# Designing a minibinder against a Burkholderiaceae 2Fe-2S protein

The target is a 2Fe-2S iron-sulfur cluster-binding protein from Burkholderiaceae.

Target sequence: GRFSNFAFDTLQPGHTIDVMTPDGRFFTHLNAEQGQQYLAFSGGSGITPVLAIIKTTLEVEPRSTFTLVYGNRSVDQIMFAEELEDLKNRFMNRFVLYHVLSDDLQDVELFNGVLDQQKCAAFLEQLLPADAIDEAFICGPAPMMDAAEAALKAAGVPPAKVHVERFGTPLPQAGVPPVEITADTPAADLEIVLDGKRRRLRLPYQGVSVLDVGLRAGLALPYACKGGVCCTCRAKVLEGEVKMEKNYTLEEHEVRDGFVLTCQCHPVSEKVVVSYDER

Starting binder: NRFYYEHVDEKNPLIRANMYDDDGRFILDLHIMTGGKIFNVLIITKGTDKETIRRRLELYKELLEFVKKYIGDEELIKLIEEIIEKLEKKLQ

Predicted starting complex, target first:
Amino acid sequence: GRFSNFAFDTLQPGHTIDVMTPDGRFFTHLNAEQGQQYLAFSGGSGITPVLAIIKTTLEVEPRSTFTLVYGNRSVDQIMFAEELEDLKNRFMNRFVLYHVLSDDLQDVELFNGVLDQQKCAAFLEQLLPADAIDEAFICGPAPMMDAAEAALKAAGVPPAKVHVERFGTPLPQAGVPPVEITADTPAADLEIVLDGKRRRLRLPYQGVSVLDVGLRAGLALPYACKGGVCCTCRAKVLEGEVKMEKNYTLEEHEVRDGFVLTCQCHPVSEKVVVSYDER
Amino acid sequence: NRFYYEHVDEKNPLIRANMYDDDGRFILDLHIMTGGKIFNVLIITKGTDKETIRRRLELYKELLEFVKKYIGDEELIKLIEEIIEKLEKKLQ
Repeated sequence: GRFSNFAFDTLQPGHTIDVMTPDGRFFTHLNAEQGQQYLAFSGGSGITPVLAIIKTTLEVEPRSTFTLVYGNRSVDQIMFAEELEDLKNRFMNRFVLYHVLSDDLQDVELFNGVLDQQKCAAFLEQLLPADAIDEAFICGPAPMMDAAEAALKAAGVPPAKVHVERFGTPLPQAGVPPVEITADTPAADLEIVLDGKRRRLRLPYQGVSVLDVGLRAGLALPYACKGGVCCTCRAKVLEGEVKMEKNYTLEEHEVRDGFVLTCQCHPVSEKVVVSYDER
Repeated sequence: NRFYYEHVDEKNPLIRANMYDDDGRFILDLHIMTGGKIFNVLIITKGTDKETIRRRLELYKELLEFVKKYIGDEELIKLIEEIIEKLEKKLQ
């Protein structure tokens, strides 16, 4: 549909809309000239925000590497298996992928089991020198996240370099019916500016994000992760106030300049204007 | 089911090894660069018959020779030797 075509044209290969300023920090600071070594521990549906970070990082920083340790029960339960294979083919010498499986045996014992603290520590000891890790990302079931975080700390990775995202669902309540918006629903007046055109929508104060209400209205808004870990849904608030649920990628100065992650935004004021045309 | 040898640059050969089950799924997907910078492994072992095990064993023996000659990483050599030993015991 129209949304699919707009998103494809906006995210063409070789073009990045998420390039950060050179003085940025954290995983939100992507600089085409830097060479960093990134690591992620992920499990189950936690792969969704991690995949977005991997794709953006490898596209923006041609000198950087990304290692993913991805835990699942079995091969049949590997989410995004085709996309992960595509990334391996595109970034063969810069994307390292390890599957750890509890119910399908592999010839290397390190790759059998669950991502508990002992397993994560074994990866850091045997394959992933902790002092070479510039940033680490953790997203998955809570026991796995606690285990991976503990293993990284025990291996000497500074806490400032370790980023934990505690997702139950990468999208707002996946599988939950969409919030119904009626004339009696308390809502702000939202205006979305895209390609110089303005669209006015009603935006409830909770339960649905700026991005989601725009997508429901048929606007071809850019997005990837919907989890606050990439900059694809970035827009500038021109009027009014919003709150962000999660922000793992925008720097303090960007937020001060009025930029927000619309997938995470809910209105605070009665009127909100956001523009996807600002950079 | 043989190694696919590529040059990433003149001094850093990439080893890629693929092996498929009867349904066409990968049972081994291995990428190694010299110096051990990248070790990318998915080893799916759905075939337990002796012929499939012999094919995997042959592949690992060839991989071991390559790693000893071009890579020299002692930890990787030890890992491959342990896999070979386990597979040889399964054929006894």

All structures and binding effects described here are computed, not measured.

## The binder's sheet and helices

Round 1 mutates the binder with D29Q/R56F, and the modelled interaction gets much weaker. D29, on the third strand, forms a salt bridge with target K88, though it also sits near the like-charged E85. R56, on the first helix, pairs with target D107. The variant has no reliable placement, plausibly because both charge pairs are gone.

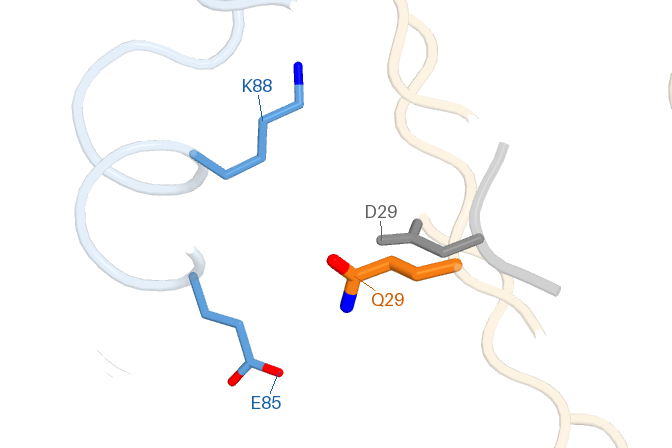
D29Q beside target E85 and K88, with the old side chain gray, the new one orange and target residues blue. Only one of the repeated predictions is pictured each time, with dashes for its possible hydrogen bonds; the text counts only contacts that most of the models share.

In round 2, N40H/L79N is predicted to diminish binding. N40, on the fourth strand, lies against target V96 and L97 and hydrogen-bonds to the L97 backbone, while L79, on the second helix, meets target V108. The docking becomes uncertain. Histidine may miss that hydrogen bond, and asparagine is a poor partner for valine.

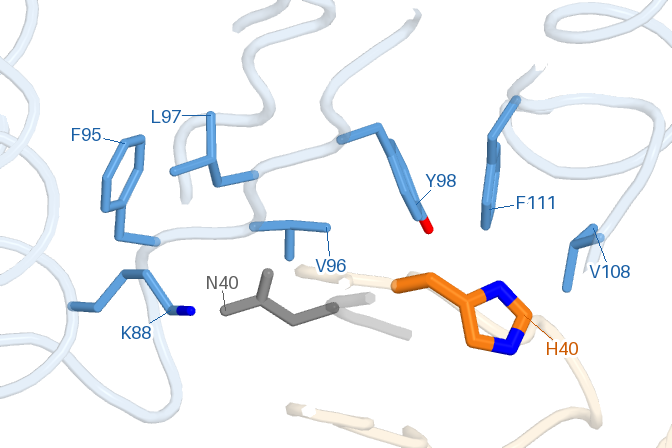
N40H overlaid on the earlier pose, near target V96, L97 and Y98.

Round 3, T45K/I83H, is computed to be strongly unfavorable. T45, on the fourth strand, hydrogen-bonds to the backbone of target L105, and I83, on the second helix, rests against target D107 and V108. No dependable complex emerges. A long, flexible lysine is unlikely to reproduce threonine's short-range bond, though either mutation could be responsible.

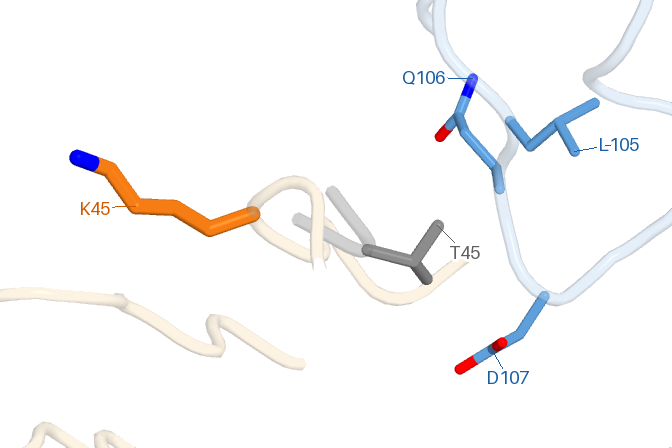
T45K overlaid on the earlier pose, with target L105, Q106 and D107.

With K86Q/L87F, round 4 is predicted to bind worse. These second-helix residues only graze target E109 and D107, respectively, and such faint contacts do not explain why the variant lacks a clear binding mode.

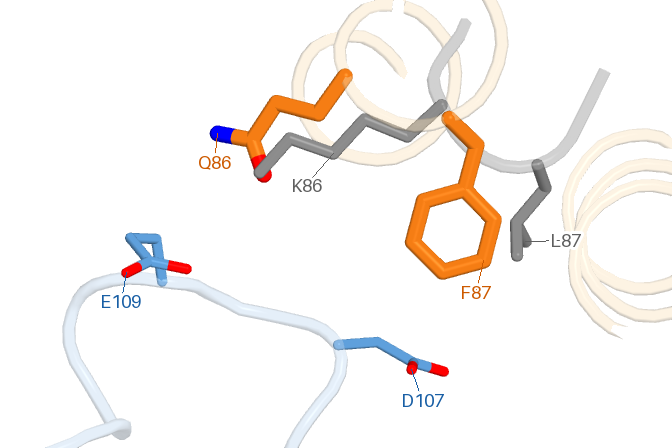
K86Q/L87F with target D107 and E109.

## Along the binder's strands

Round 5 tries E6D/D29P, which is predicted to destabilize the complex greatly. E6, on the first strand, just brushes target M92. Proline at 29 gives up the salt bridge to target K88 and removes a backbone NH that a sheet normally uses. Either effect could account for the unresolved pose.

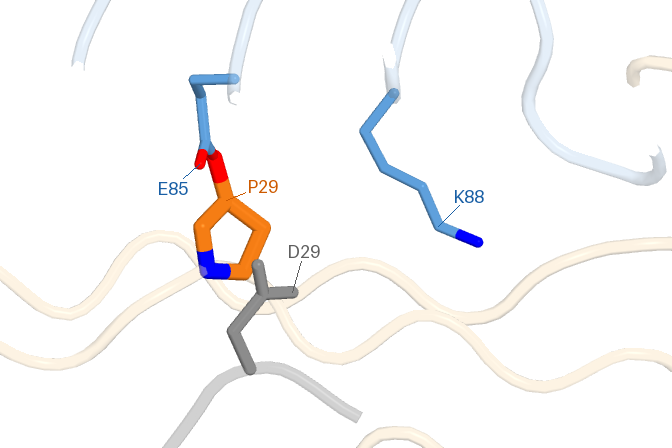
D29P near target E85 and K88.

The modelled interaction also gets far weaker in round 6, with L42V/I83R. L42, on the fourth strand, leans on target H99, which the shorter valine may not reach. Arginine puts a long, charged group where I83 meets target D107 and V108. With no trustworthy structure, the two effects cannot be separated.

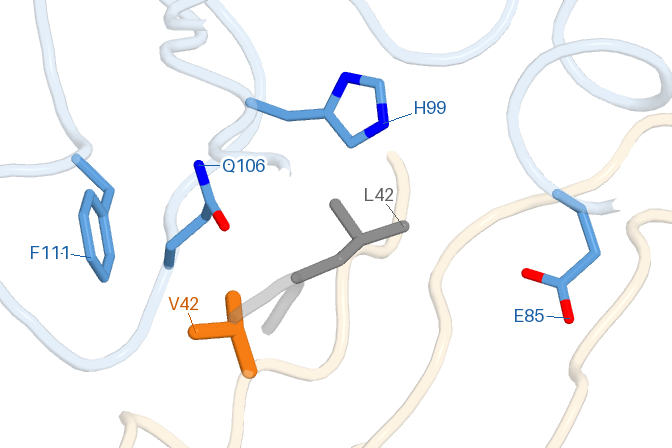
L42V among target E85, H99, Q106 and F111.

Round 7 brings R25N/R56A and is predicted to diminish binding sharply. R25 sits in a loop without a lasting target contact, whereas alanine at 56 cannot keep the salt bridge to target D107. The binder again has no settled position. Both substitutions at 56 remove its charge, which suggests that it matters, although neither is tested alone.

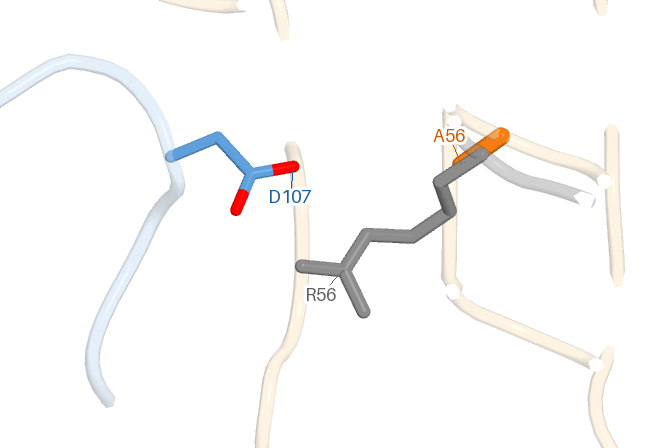
R56A overlaid on the earlier pose, beside target D107.

I38P/I43P, in round 8, is computed to be unfavorable. On the fourth strand, I38 contacts target V96, while I43 lies against target D107 and makes a backbone hydrogen bond to target Q106. The variant cannot be placed with confidence, probably because prolines distort the strand and its backbone pairing.

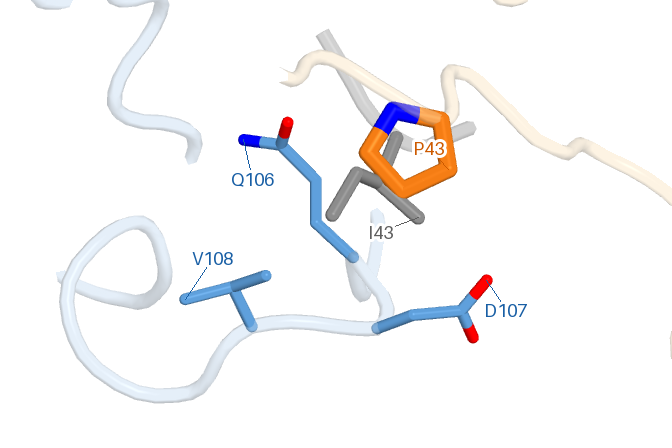
I43P with target Q106, D107 and V108.

## The second helix and the sheet beside it

Round 9, R16F/I83K, leaves predicted binding about the same. On the second strand, R16's faint contact with target N89 and M92 becomes an equally faint one between F16 and target K88. K83 trades isoleucine's packing against target D107 and V108 for a salt bridge to D107, and the binder adopts a different pose. Position 83 can therefore take a charge in some settings, but these mutations are not kept.

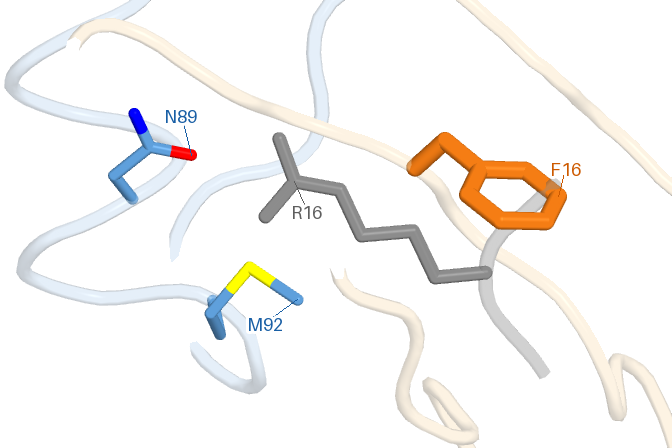
R16F with target N89 and M92.

In round 10, V41W/I83H is predicted to bind far worse. V41, on the fourth strand, sits against target F111, where tryptophan may be too large. Histidine again replaces I83 beside target D107 and V108. The pose is unreliable, and neither mutation can be singled out.

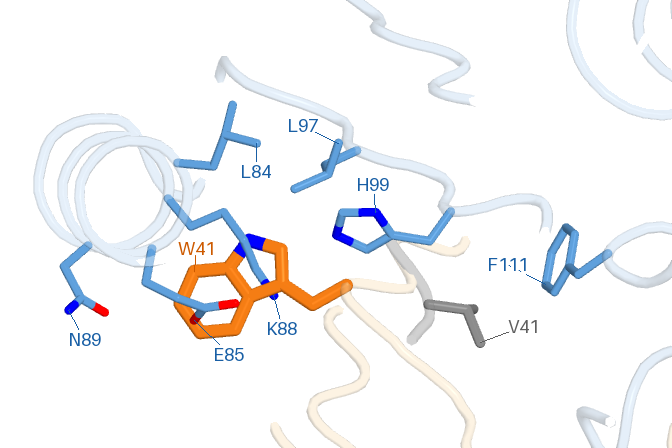
V41W overlaid on the earlier pose, near target K88, L97, H99 and F111.

Round 11 introduces Y60F/L79W, predicted to destabilize the complex severely. Y60, on the first helix, both touches and hydrogen-bonds to target D107, and phenylalanine lacks the hydroxyl for that bond. Tryptophan may also crowd the spot where L79 meets target V108. No convincing arrangement is found to distinguish these explanations.

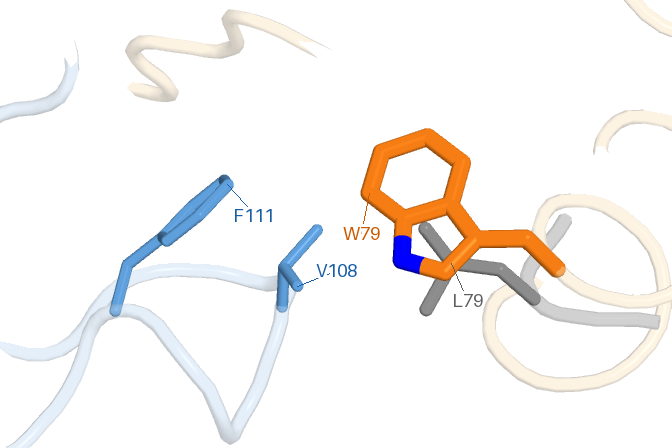
L79W overlaid on the earlier pose, with target V108 and F111.

D29I/L87Y makes the modelled interaction much weaker in round 12. L87 has only marginal contact with target D107, while isoleucine at 29 cannot pair with target K88. The docking is again undefined. Every replacement of D29 loses the negative charge and fares badly, hinting that the salt bridge outweighs repulsion from target E85, though another mutation is always present.

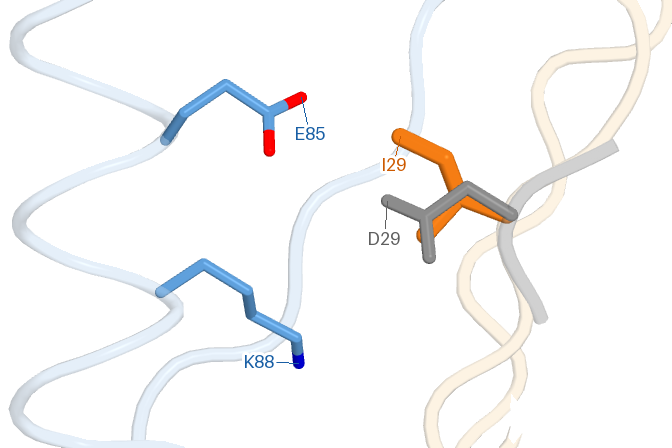
D29I near target E85 and K88.

## The fourth strand and its neighbors

Round 13, G35R/L42Q, is predicted to boost binding greatly. G35, on the third strand, has no consistent target contact, but arginine reaches target T65 and N93. Q42 exchanges leucine's contact with target H99 for packing against K88 and L97, plus a hydrogen bond to K88. Its amide plausibly suits this partly polar surface, although the mutations share the credit.

Elsewhere, binder F26 meets target V75, binder I44 reaches target H99, and binder T45 gains a backbone hydrogen bond to target Q106. Binder I38, V41 and I43 lose their packing against target V96, F111 and D107, respectively. This becomes the best design so far.

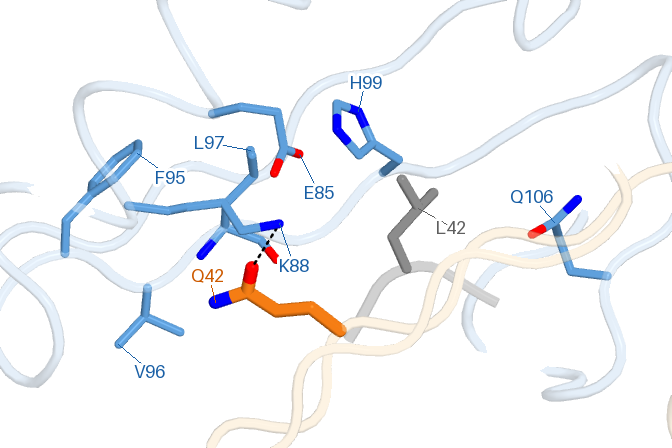
L42Q among target K88, V96, L97 and H99.

Round 14 adds M33H/I44L, and the modelled interaction gets much stronger. On the third strand, M33 touches target M92 and N93, while H33 keeps only N93. On the fourth, I44 contacts just target H99, whereas L44 nestles among target V75, I78, H99 and L101. Leucine branches farther from the backbone and seems to fit this largely hydrophobic patch better, though it is not tested alone.

Binder D29 also regains its salt bridge to target K88, binder T34 makes a backbone hydrogen bond to target N93, and binder N40 hydrogen-bonds to target Y98. Both mutations join G35R/L42Q in the best design so far.

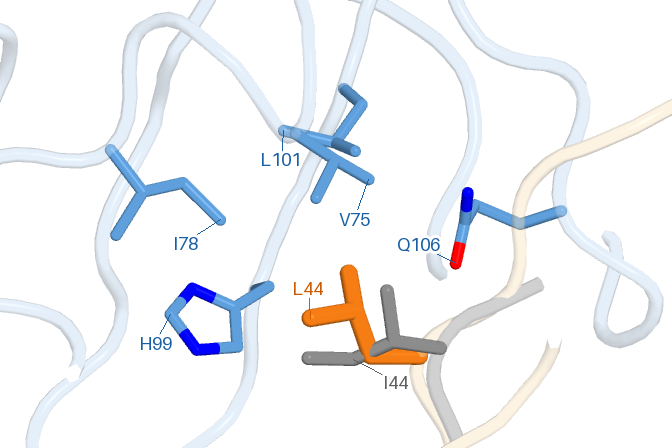
I44L among target V75, I78, H99 and L101.

Against that design, L44A/K46P in round 15 is computed to be highly unfavorable. Alanine retains only a glancing contact with target V75. K46, on the same strand, touches target V75 and D104 and forms salt bridges with D76 and D104, but proline keeps just the V75 contact. The pose shifts, consistent with losing both a hydrophobic anchor and its neighboring charge pairs.

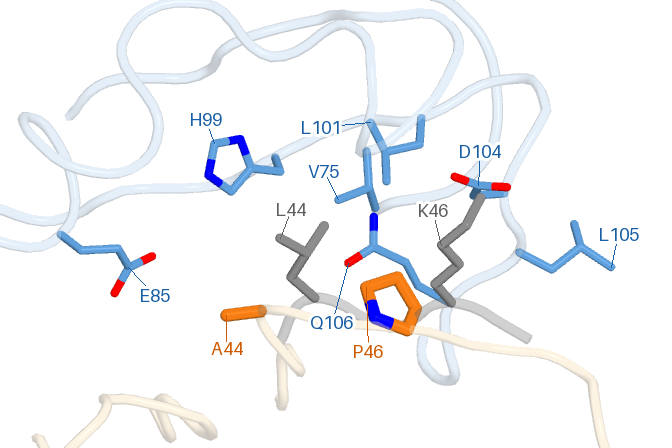
L44A/K46P near target V75, H99, L101 and D104.

Round 16, L44R/L87D, is predicted to bind far worse than the best design so far. Arginine brings a charge to leucine's patch of target V75, I78, H99 and L101. L87 now rests against target D107, which would likely repel an aspartate. Either mismatch could explain why no credible pose appears.

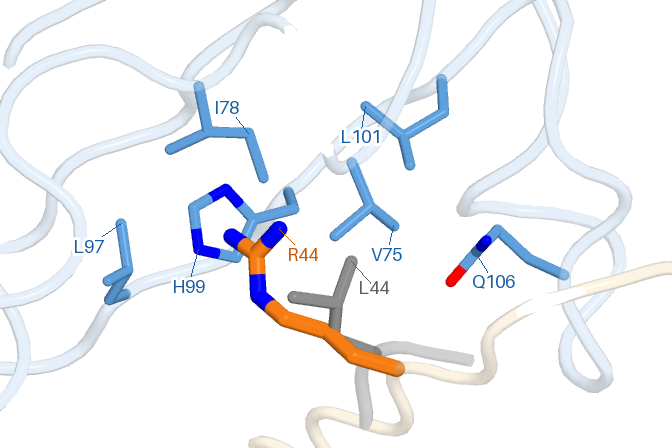
L44R overlaid on the earlier pose, among target V75, I78, H99 and L101.

## The interface as a whole

The best design overall comes from round 14 and carries M33H/G35R/L42Q/I44L. It is predicted to bind far better than the starting binder, with a confidently modelled interface.

Final binder: NRFYYEHVDEKNPLIRANMYDDDGRFILDLHIHTRGKIFNVQILTKGTDKETIRRRLELYKELLEFVKKYIGDEELIKLIEEIIEKLEKKLQ

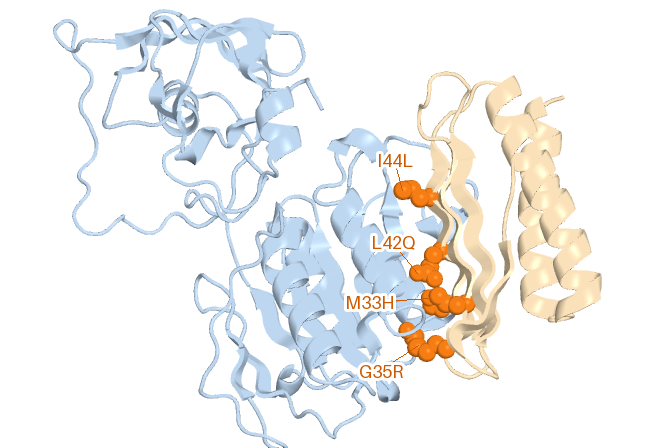
The final complex, with the target pale blue, the binder pale orange and side chains that differ from the start as orange spheres.

The predictions favor a binder whose fourth strand carries the interface. They favor leucine at 44 for the target's V75/I78/H99/L101 patch, amides at 40 and 42 for hydrogen bonds to target Y98 and the L97 backbone, threonine at 45 for the target's L105 to D107 loop, and lysine at 46 for target D76 and D104.

Around this strand, the favored design has acidic D29 facing target K88, H33 against target N93 and the long R35 reaching target T65. Positively charged R56 and the hydroxyl of Y60 both engage target D107, while hydrophobic I83 meets target V108.

With the caveat that every mutation is tested in a pair, the predictions argue against prolines in these strands, tryptophan at 41 or 79, a tiny or charged residue at 44, an acid beside target D107, and loss of the charges at binder positions 29, 46 and 56.